# Nanobody Mutations at the Two-Helix Face of an Oxidative Damage Protection Protein

The target was the oxidative damage protection protein from Endozoicomonas, possibly only one domain of it. The site posed a mixed chemical problem: an exposed tryptophan lay among lysines and acids, so a binder had to cover greasy surface while pairing with charges of both signs. None of the binders described here was made or tested; structures and binding outcomes alike are computed predictions.

Target sequence: MTRMVHCVRLKKEAEGLMVPPLPGPKGQWVFENVSQEAWTEWQIHQTRLINEKHLNLMQPEARQYLTEQMDKYFKGEAVDAADGYVPETK

Starting nanobody sequence: QVQLVESGGGLVRTGGSLRLSCAASGSISSDVITKWYRQAPGLQREWIATIYPNGETEYASSVEGRFTGSRENEETVYLYLNNLEPEDTAVYYCEVFDFDVAERYWGQGTQVTVSS

The two are predicted to dock like this:
């Protein structure tokens, strides 16, 4: 049941995704190279970016921005901070 | 369409060294991740190295310390195989994912055979 990948973000073997999370070659690449944990972490960060920067996803510029940040995440580059966000642990 | 060509494989004795290259035919961006895999007969494909756009490298534990990857330029990366052992015998493949165009490329592989 557990599919393992060498996760480019975690730099280790980790449990992979059940299905490609995006269409096309990028989705297949993520499926093969990104763990469930790293994908979930990206999704959380993406939500923070949307909320902190008040992104309107109907705008192509906002979608392009998020795509660029996601690509940085998978390349191991610094992604933009979600300014003012404080993780909730309560 | 970009094509990848691996080269540098061959027959070497235990303890020997080889330099593999992965060269792209055509334009690729500087925003690529290159990976090396190998597949021995009857075994599943094994990831062995990743070379990031900034030149940072990562290795599987089975080859760390013996193999070194490096990026020559956007189109060409090398994999230096040192202190080769018979269990390193496999077909070696490179894979490139180009983030700028969201395209994935594979090479045909190059055979490495290590004799005792």
């Amino acid at each position: 049941m557990t599919r393992m990948v060498h996760c480019v973000r975690l730099k280790k073997e980790a449990e992979g995704l059940m299905v490609p999370p995006l269409p096309g070659p990028k989705g297949q690449w993520v499926f093969e190279n990104v763990s469930q944990e790293a994908w979930t972490e990206w999704q959380i960060h993406q939500t923070r970016l949307i909320n902190e920067k008040h992104l309107n996803l109907m705008q192509p510029e906002a979608r392009q921005y998020l795509t660029e940040q996601m690509d940085k995440y998978f390349k191991g580059e610094a992604v933009d901070a979600a300014d003012g966000y404080v993780p909730e642990t309560k | 369409q970009v094509q990848l060509v691996e080269s540098g494989g061959g027959l070497v004795r235990t303890g020997g060294s080889l330099r593999l290259s992965c060269a792209a035919s055509g334009s690729i961006s500087s925003d690529v991740i290159t990976k090396w895999y190998r597949q021995a007969p009857g075994l599943q494909r094994e990831w062995i190295a990743t070379i990031y756009p900034n030149g940072e490298t990562e290795y599987a534990s089975s080859v760390e310390g013996r193999f070194t990857g490096s990026r020559e330029n956007e189109e060409t990366v090398y994999l230096y195989l040192n202190n080769l052992e018979p269990e390193d015998t496999a077909v070696y493949y490179c894979e490139v994912f180009d983030f700028d165009v969201a395209e994935r490329y594979w090479g045909q592989g190059t055979q490495v055979t290590v004799s005792s």

On the target, helices supplied P25, K26, W29, E32 and N33, and also D71, F74 and K75. A strand contributed H6 and K11, and loops added V8 and E77. In the starting binder, F97 and F99 of CDR3 covered W29, while R104 formed a salt bridge with E32. D31 of CDR1 paired with K75, and Y52 and E58 of CDR2 sat over the strand side. This design was the first incumbent, the running best against which each round was compared.

## The W29–E32 helix and the H6–K11 strand

Round 1 combined I33L in CDR1 with R104S in CDR3. Together they were predicted to make binding weaker, and the incumbent stayed. I33 had packed against the target's W29 and K75, whereas L33 kept only W29. R104 had bridged to E32, but S104 made no steady contact. Serine carries no charge, so the lost salt bridge probably contributed, though the pair cannot be separated.

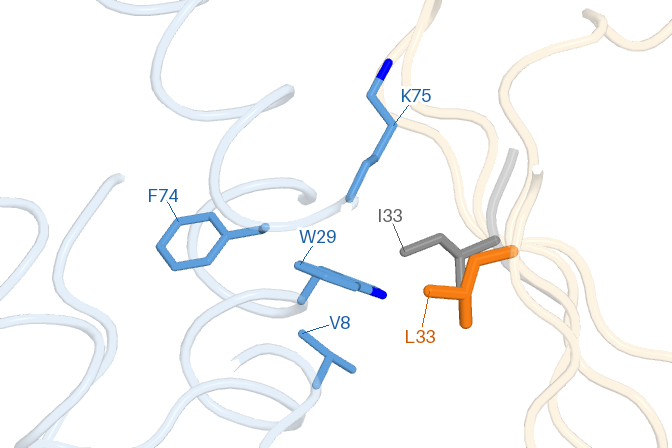
Close-up of I33L, with the old side chain in gray, the new one in orange and target residues V8, W29, F74 and K75 in blue. The close-ups each come from a single predicted structure, whose polar contacts are dashed; some don't hold up in repeat predictions, and the text doesn't count them.

Round 2 tested E58Y, in CDR2 beside the strand. Predicted binding went down, and the incumbent was kept. E58 had hydrogen-bonded to the target's H6 and packed on H6 and K11; Y58 kept the packing but not the hydrogen bond. Nearby, binder residue E56 gained a salt bridge with K11, while Y52 lost its hydrogen bond to K11 and P53 its contact with K75. Tyrosine is neutral, and so probably suited the space beside K11 less well than an acid.

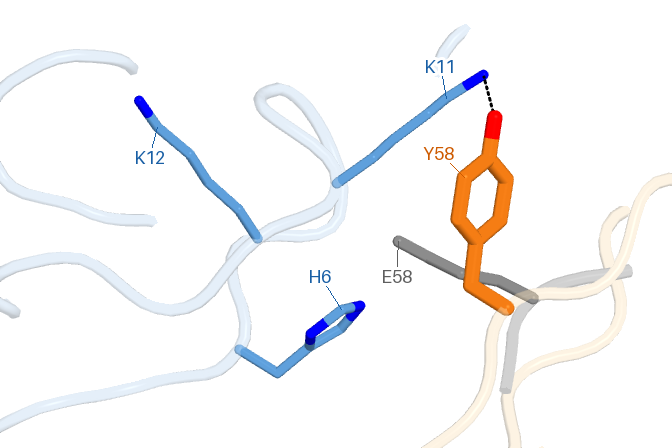
Close-up of E58Y with target residues H6, K11 and K12.

Round 3 paired Y52W in CDR2 with R104Y in CDR3. Were the binder to take on both, the computed result would be a loss of binding; neither was carried forward. W52 packed on V8 and K75 but lost the hydrogen bond that Y52 had made to K11. Y104 packed on P25 and W29 and hydrogen-bonded to the backbone of W29, in place of the salt bridge with E32. K35 also lost its packing on N33. A neutral tyrosine could not replace the arginine's charge pairing, which may explain part of the loss.

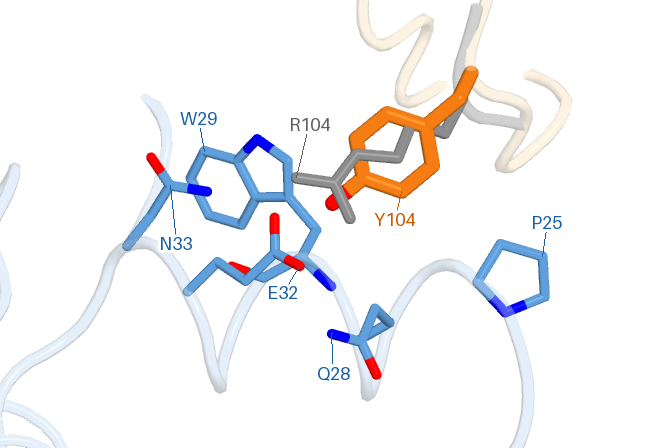
Close-up of R104Y with target residues P25, Q28, W29, E32 and N33.

Round 4 tested F97L in CDR3. The mutation weakened predicted binding, and the incumbent stood. F97 had packed on P25, K26 and W29, but L97 reached only W29. R104 gained packing on P25 and W29, while F99 lost its contact with W29. Leucine is smaller and has no aromatic ring, so it likely covered this patch less well.

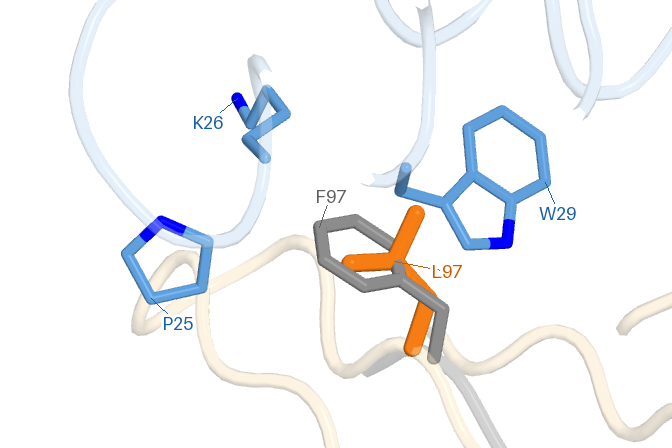
Close-up of F97L with target residues P25, K26 and W29.

## F99 against the D71–K75 helix

Round 5 brought together D31N in CDR1, E56D in CDR2 and F99W in CDR3. With all three, the binder's predicted hold on the target loosened greatly, and the incumbent remained. D31 had bridged to K75, E56 had only grazed K11, and F99 had packed on W29, D71, F74 and K75. The model could not place the variant reliably, so its new contacts are unknown. Asparagine lacks the charge that D31 offered K75, one possible factor among three.

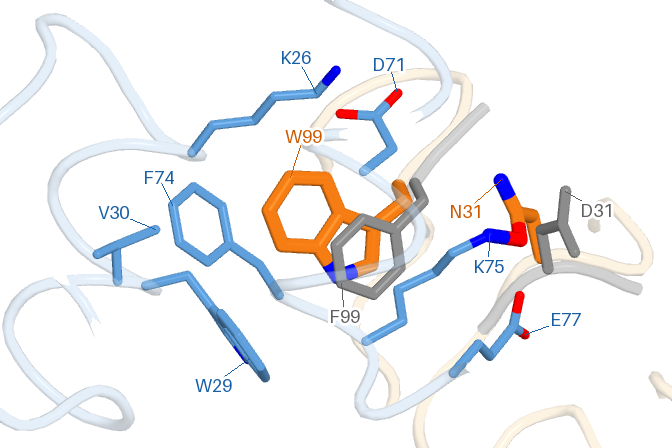
Close-up of F99W and D31N with target residues K26, W29, V30, D71, F74, K75 and E77.

Round 6 tried F99W alone. This variant was modelled as a weaker binder than the incumbent, which was retained, although the drop was smaller than in round 5. W99 kept every contact of F99 and added K26 and V30. E56 gained a salt bridge with K11 and A102 packed on P25, while K35 lost its packing on N33 and Y52 its hydrogen bond to K11. The contacts do not clearly account for the loss; the bulk of tryptophan may simply have fitted less well.

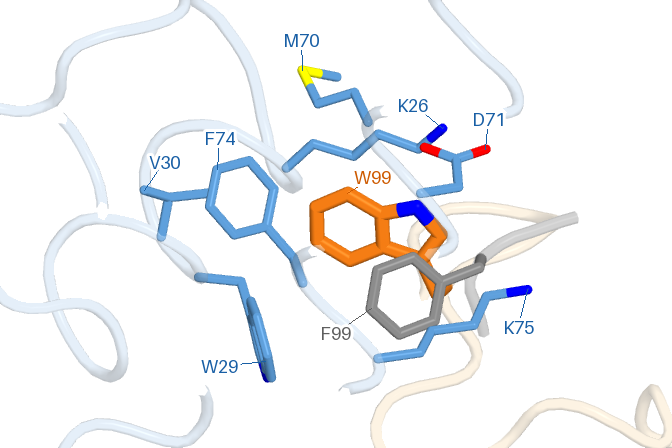
Close-up of F99W with target residues K26, W29, V30, M70, D71, F74 and K75.

## CDR2 beside H6 and K11

Round 7 tested E58D in CDR2. The mutation was predicted to make binding stronger, and the variant became the new incumbent. D58 preserved the hydrogen bond to H6 and the packing on H6 and K11. Around it, Y52 gained packing on K75 but lost its hydrogen bond to K11, E56 formed a salt bridge with K11, and R104 packed on W29. Aspartate keeps the negative charge on a shorter side chain, which may suit this position beside K11.

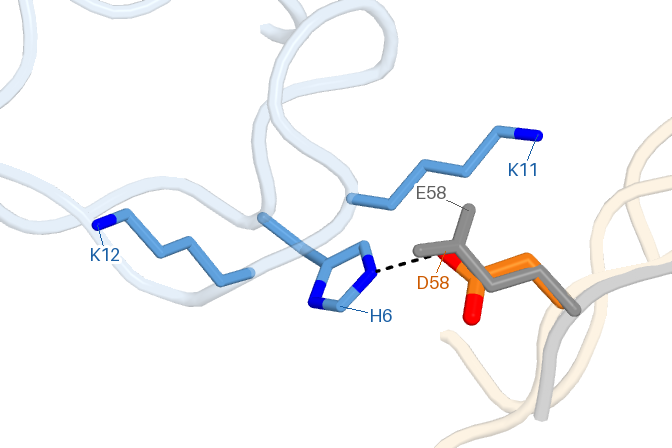
Close-up of E58D with target residues H6, K11 and K12.

Round 8 joined D31E in CDR1, D58G in CDR2 and R104N in CDR3. Predicted binding went down sharply, and the incumbent, now carrying D58, was kept. D31 had bridged to K75, D58 had held H6 and K11, and R104 had paired with E32 while packing on W29. No trustworthy placement emerged for the variant. Glycine and asparagine both removed charge, a plausible cause, but D31E cannot be excluded.

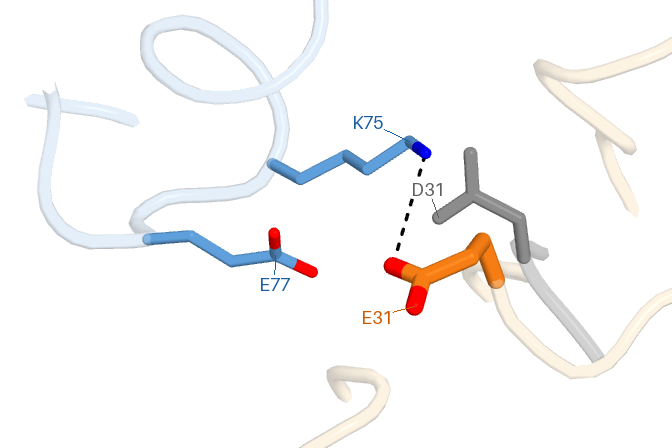
Close-up of D31E with target residues K75 and E77.

Round 9 combined D31E with Y52V and P53I in CDR2. Were the binder to adopt all three, the expected result would be a large loss of binding, so none was carried forward. E31 reproduced the contacts of D31, including the salt bridge with K75. Y52 had packed on V8, K11 and K75 and hydrogen-bonded to the backbone of V8, whereas V52 only brushed K75. I53 exchanged packing on K75 for a marginal touch of E77. I33 shifted from K75 to V8, A102 lost K26, and R104 lost W29. Valine is smaller than tyrosine and has no hydroxyl, which probably explains part of the lost CDR2 contact.

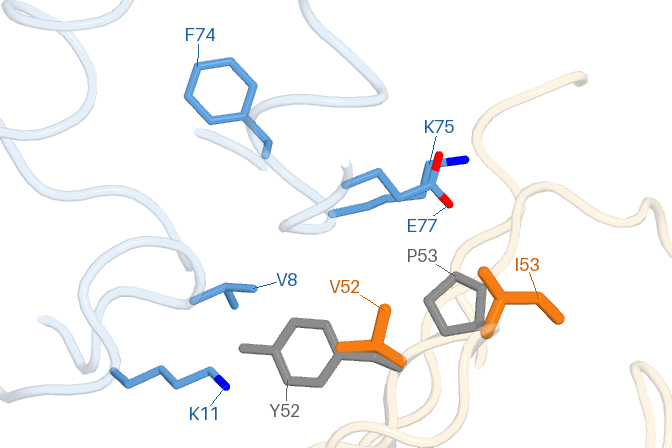
Close-up of Y52V and P53I with target residues V8, K11, F74, K75 and E77.

## F99 and Y52

Round 10 paired Y52W with F99Y. Together they weakened predicted binding severely, and the incumbent was unchanged. Y52 had spanned V8, K11 and K75, and F99 had covered W29, D71, F74 and K75. The variant's position was too uncertain for its contacts to be read. Tyrosine adds a polar hydroxyl to the ring at 99, which may have been unwelcome there, but W52 could equally have contributed.

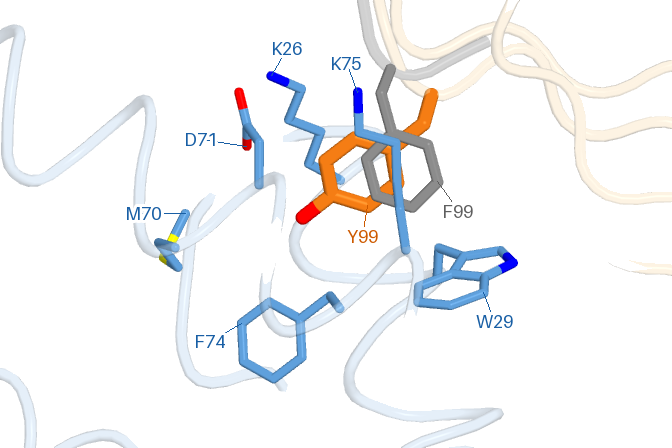
Close-up of F99Y with target residues K26, W29, M70, D71, F74 and K75.

Round 11 tested F99I alone. With it, the modelled hold on the target loosened by a wide margin, and the incumbent stayed. The model again failed to settle on a pose, so no replacement contacts can be described. Isoleucine is greasy but has no aromatic ring, which suggests that greasiness alone was not enough beside W29 and F74.

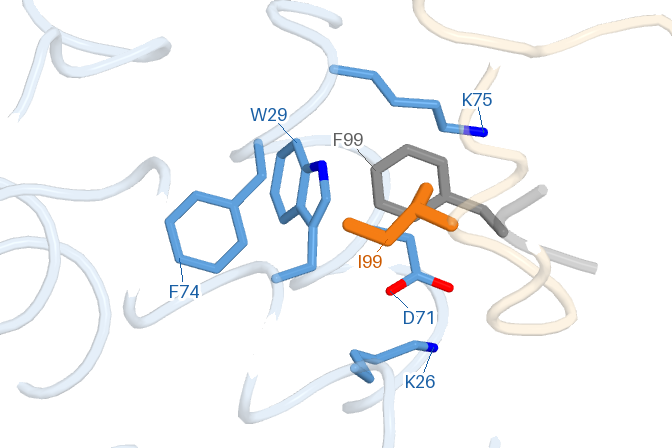
Close-up of F99I with target residues K26, W29, D71, F74 and K75.

Round 12 combined Y52P with F99H. The double variant was predicted to be a far weaker binder than the incumbent, which was retained. P52 merely skimmed K11 and K75. H99 still packed on W29, D71 and K75 but lost F74, while its backbone hydrogen-bonded to K26. The backbone of E56 gained a hydrogen bond to K11, and R104 lost its packing on W29. Proline lacks the ring and hydroxyl of tyrosine, a likely reason for the thinner contact at 52.

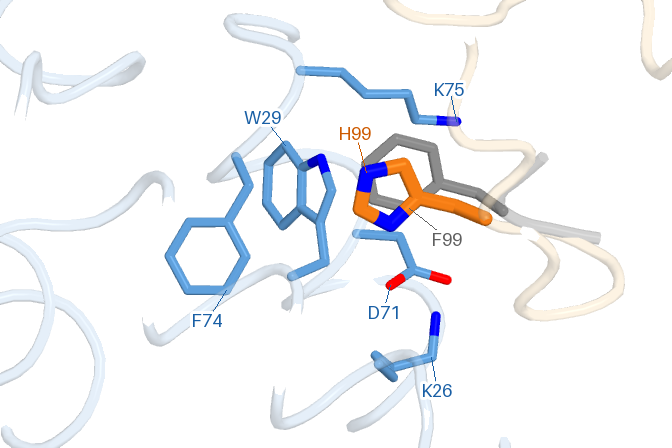
Close-up of F99H with target residues K26, W29, D71, F74 and K75.

## From N33 to the CDR3 contacts

Round 13 joined K35L in CDR1 with N54K in CDR2. Together they were predicted to make binding stronger, and the variant became the incumbent. K35 had packed on and hydrogen-bonded to N33; L35 made only slight contact with W29 and N33. N54 had touched nothing steadily, while K54 came just within reach of E77. R104 gained packing on P25, and I33 lost K75. Lysine's positive charge near E77 may have helped, but the contacts explain the gain poorly and the pair was not separated.

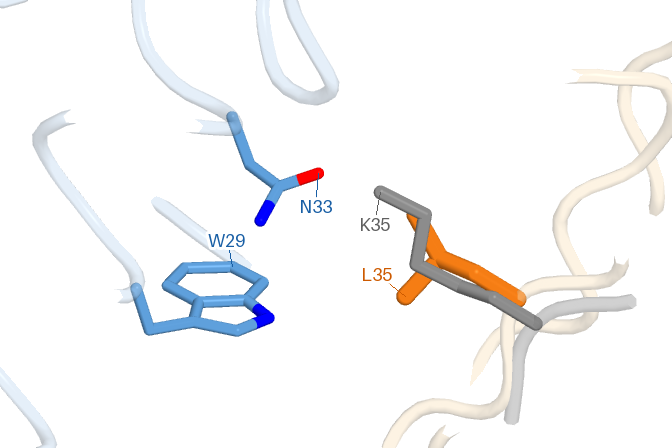
Close-up of K35L with target residues W29 and N33.

Round 14 brought together E95P, F99Y and R104L, all in CDR3. Predicted binding went down by a wide margin, and the incumbent, now with L35, K54 and D58, was kept. The binder was modelled in a different pose. Y99 packed on L22, T67 and M70 and hydrogen-bonded to Q46, L104 packed on L57, and P95 had no steady contact. E95 had sat near the like-charged E32, but any relief there did not rescue the variant. Leucine cannot form the salt bridge that R104 had made with E32, which may have helped to undo the original pose.

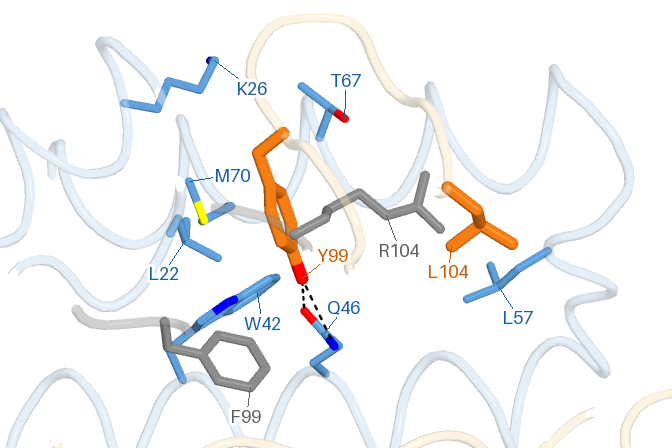
Close-up of F99Y and R104L, with the old binder laid onto the new pose and target residues L22, K26, W42, Q46, L57, T67 and M70.

Round 15 paired Y52H with R104A. Were the binder to take on both, the predicted result would be a severe loss of binding, and the incumbent stood. H52 hydrogen-bonded to the backbone of K75 but gave up the packing on K11 and K75 and the hydrogen bond to the backbone of V8. A104 made no steady contact, though F97 gained packing on P25. Alanine is small and uncharged, so the loss of the E32 salt bridge probably mattered.

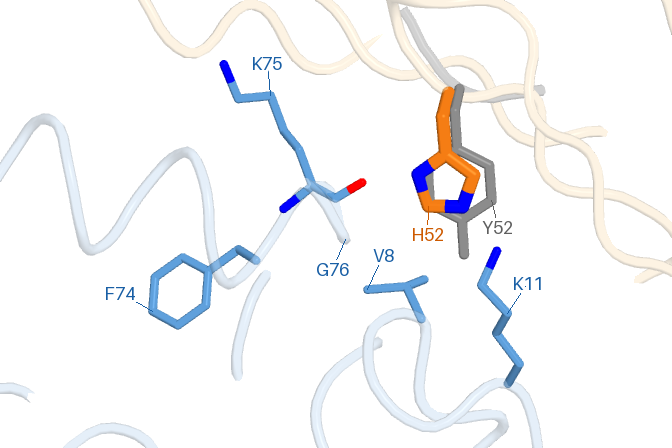
Close-up of Y52H with target residues V8, K11, F74, K75 and G76.

Round 16 combined L35K, F97Y and R104Q. The trio weakened predicted binding, and the incumbent remained. K35 regained the hydrogen bond to N33, and Y97 still packed on K26 and W29. Q104, however, made only light contact with W29 and E32, where R104 had packed on P25 and W29 and bridged to E32. Glutamine is polar but neutral, so the missing charge pairing is the likeliest cost.

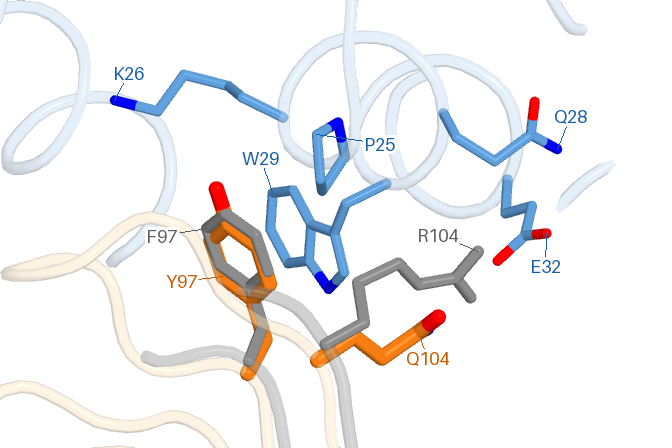
Close-up of R104Q and F97Y with target residues P25, K26, Q28, W29 and E32.

## The W29, K75 and K26 contacts

Round 17 paired I33V in CDR1 with F99Y in CDR3. With both, the binder's predicted hold loosened greatly, and the incumbent was kept. I33 had packed on W29, and F99 on W29, D71 and K75. The variant could not be positioned with confidence. Valine offers less greasy surface than isoleucine and tyrosine is more polar than phenylalanine; either change may have hurt.

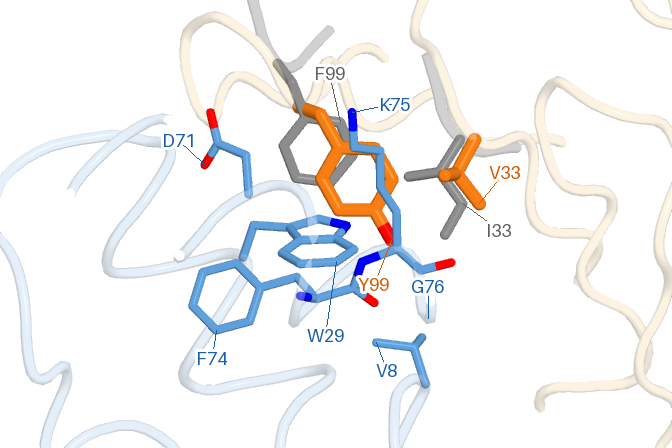
Close-up of F99Y and I33V, with the variant laid onto the earlier design's pose and target residues V8, W29, D71, F74, K75 and G76.

Round 18 combined P53R in CDR2 with E103L in CDR3. The double variant was modelled as a far weaker binder than the incumbent, which stayed in place. P53 had packed on K75, and E103 had lightly touched P25. No dependable pose was found for the variant. Arginine would bring positive charge towards the equally positive K75, a likely source of repulsion, though E103L was not tested apart.

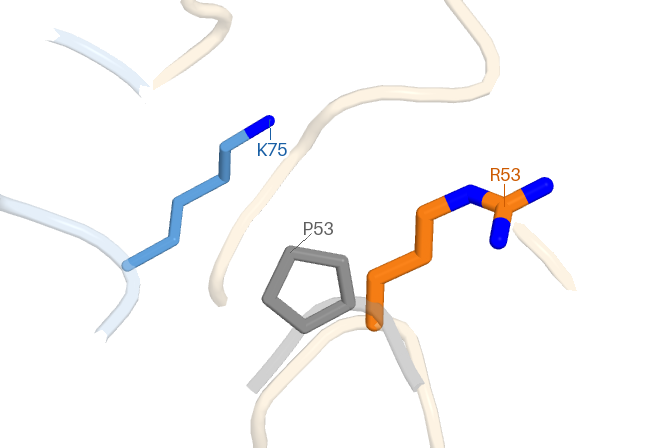
Close-up of P53R, with the variant laid onto the earlier design's pose and target residue K75.

Round 19 joined L35K, F97Y and V101T. Together they were predicted to make binding stronger, and the variant became the incumbent. K35 again hydrogen-bonded to N33. Y97 packed on W29 and hydrogen-bonded to K26, while position 101 had no steady contact before or after. I33 lost W29, and R104 lost P25. Tyrosine keeps an aromatic ring and adds a hydroxyl, which fits its paired contacts with W29 and K26. Round 16 had shared the first two mutations but replaced R104, so keeping that arginine may have been decisive, although V101T also differed.

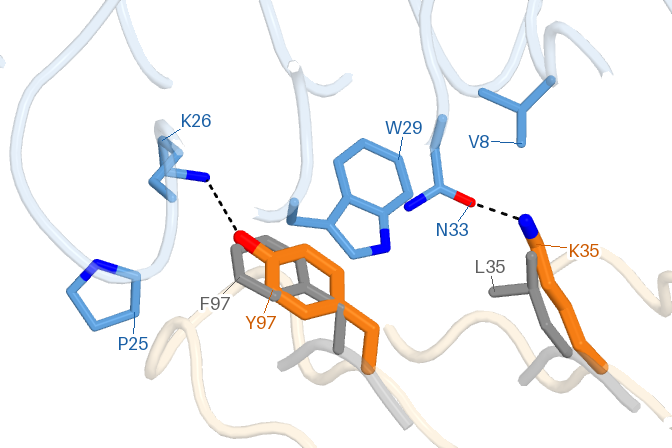
Close-up of F97Y and L35K with target residues V8, P25, K26, W29 and N33.

## The overall best design

The round 19 variant finished as the overall best and was predicted to bind far more strongly than the starting design. It differed from the start by N54K, E58D, F97Y and V101T, with position 35 back to its original lysine.

Final nanobody sequence: QVQLVESGGGLVRTGGSLRLSCAASGSISSDVITKWYRQAPGLQREWIATIYPKGETDYASSVEGRFTGSRENEETVYLYLNNLEPEDTAVYYCEVYDFDTAERYWGQGTQVTVSS

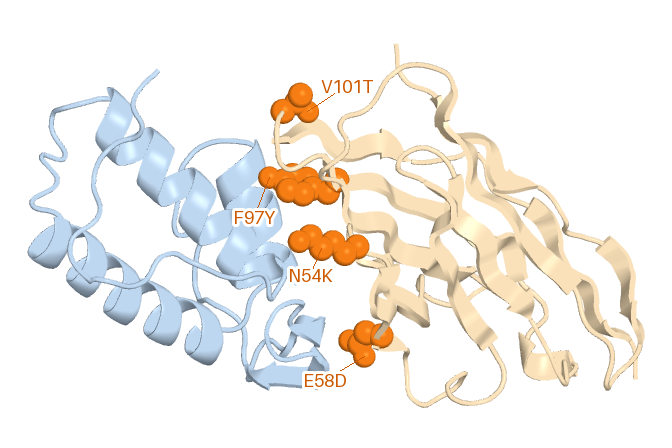
The whole final complex, with the target in pale blue, the binder in pale orange and the side chains that differ from the start as orange spheres.

## What this target wants from a binder

The predictions favored an aromatic anchor at 99, specifically phenylalanine, against W29, D71 and K75. Tryptophan was worse and isoleucine far worse when tested alone; tyrosine and histidine appeared only in failed combinations. Position 97 also favored an aromatic ring over leucine, and tyrosine could add a hydrogen bond to K26, though its benefit was never isolated.

Charge was the second requirement. Arginine at 104 paired with E32, and all six replacements, most of them neutral and none positively charged, appeared in weaker variants, always alongside other mutations. At 58, beside H6 and K11, a short acid was favored: aspartate surpassed glutamate, and tyrosine fell below it. D31 paired with K75. Glutamate there could copy the contacts but appeared only in failed combinations, so aspartate remained the safer choice. E56, which bridged to K11, was also best left in place.

In CDR2, tyrosine at 52 linked V8, K11 and K75, and none of its five substitutes appeared in an improved design. Proline at 53 was likewise best kept, with added positive charge near K75 a particular risk. Isoleucine at 33 was never improved upon, although its contacts shifted between designs.

Some positions remained unresolved. Both lysine and leucine at 35 occurred in improved designs, and the gains that came with K54 and T101 were shared with other mutations. Overall, the predictions favored keeping the aromatic and charged anchors and making modest changes around them, while avoiding neutral replacements for R104 and non-aromatic ones for F99.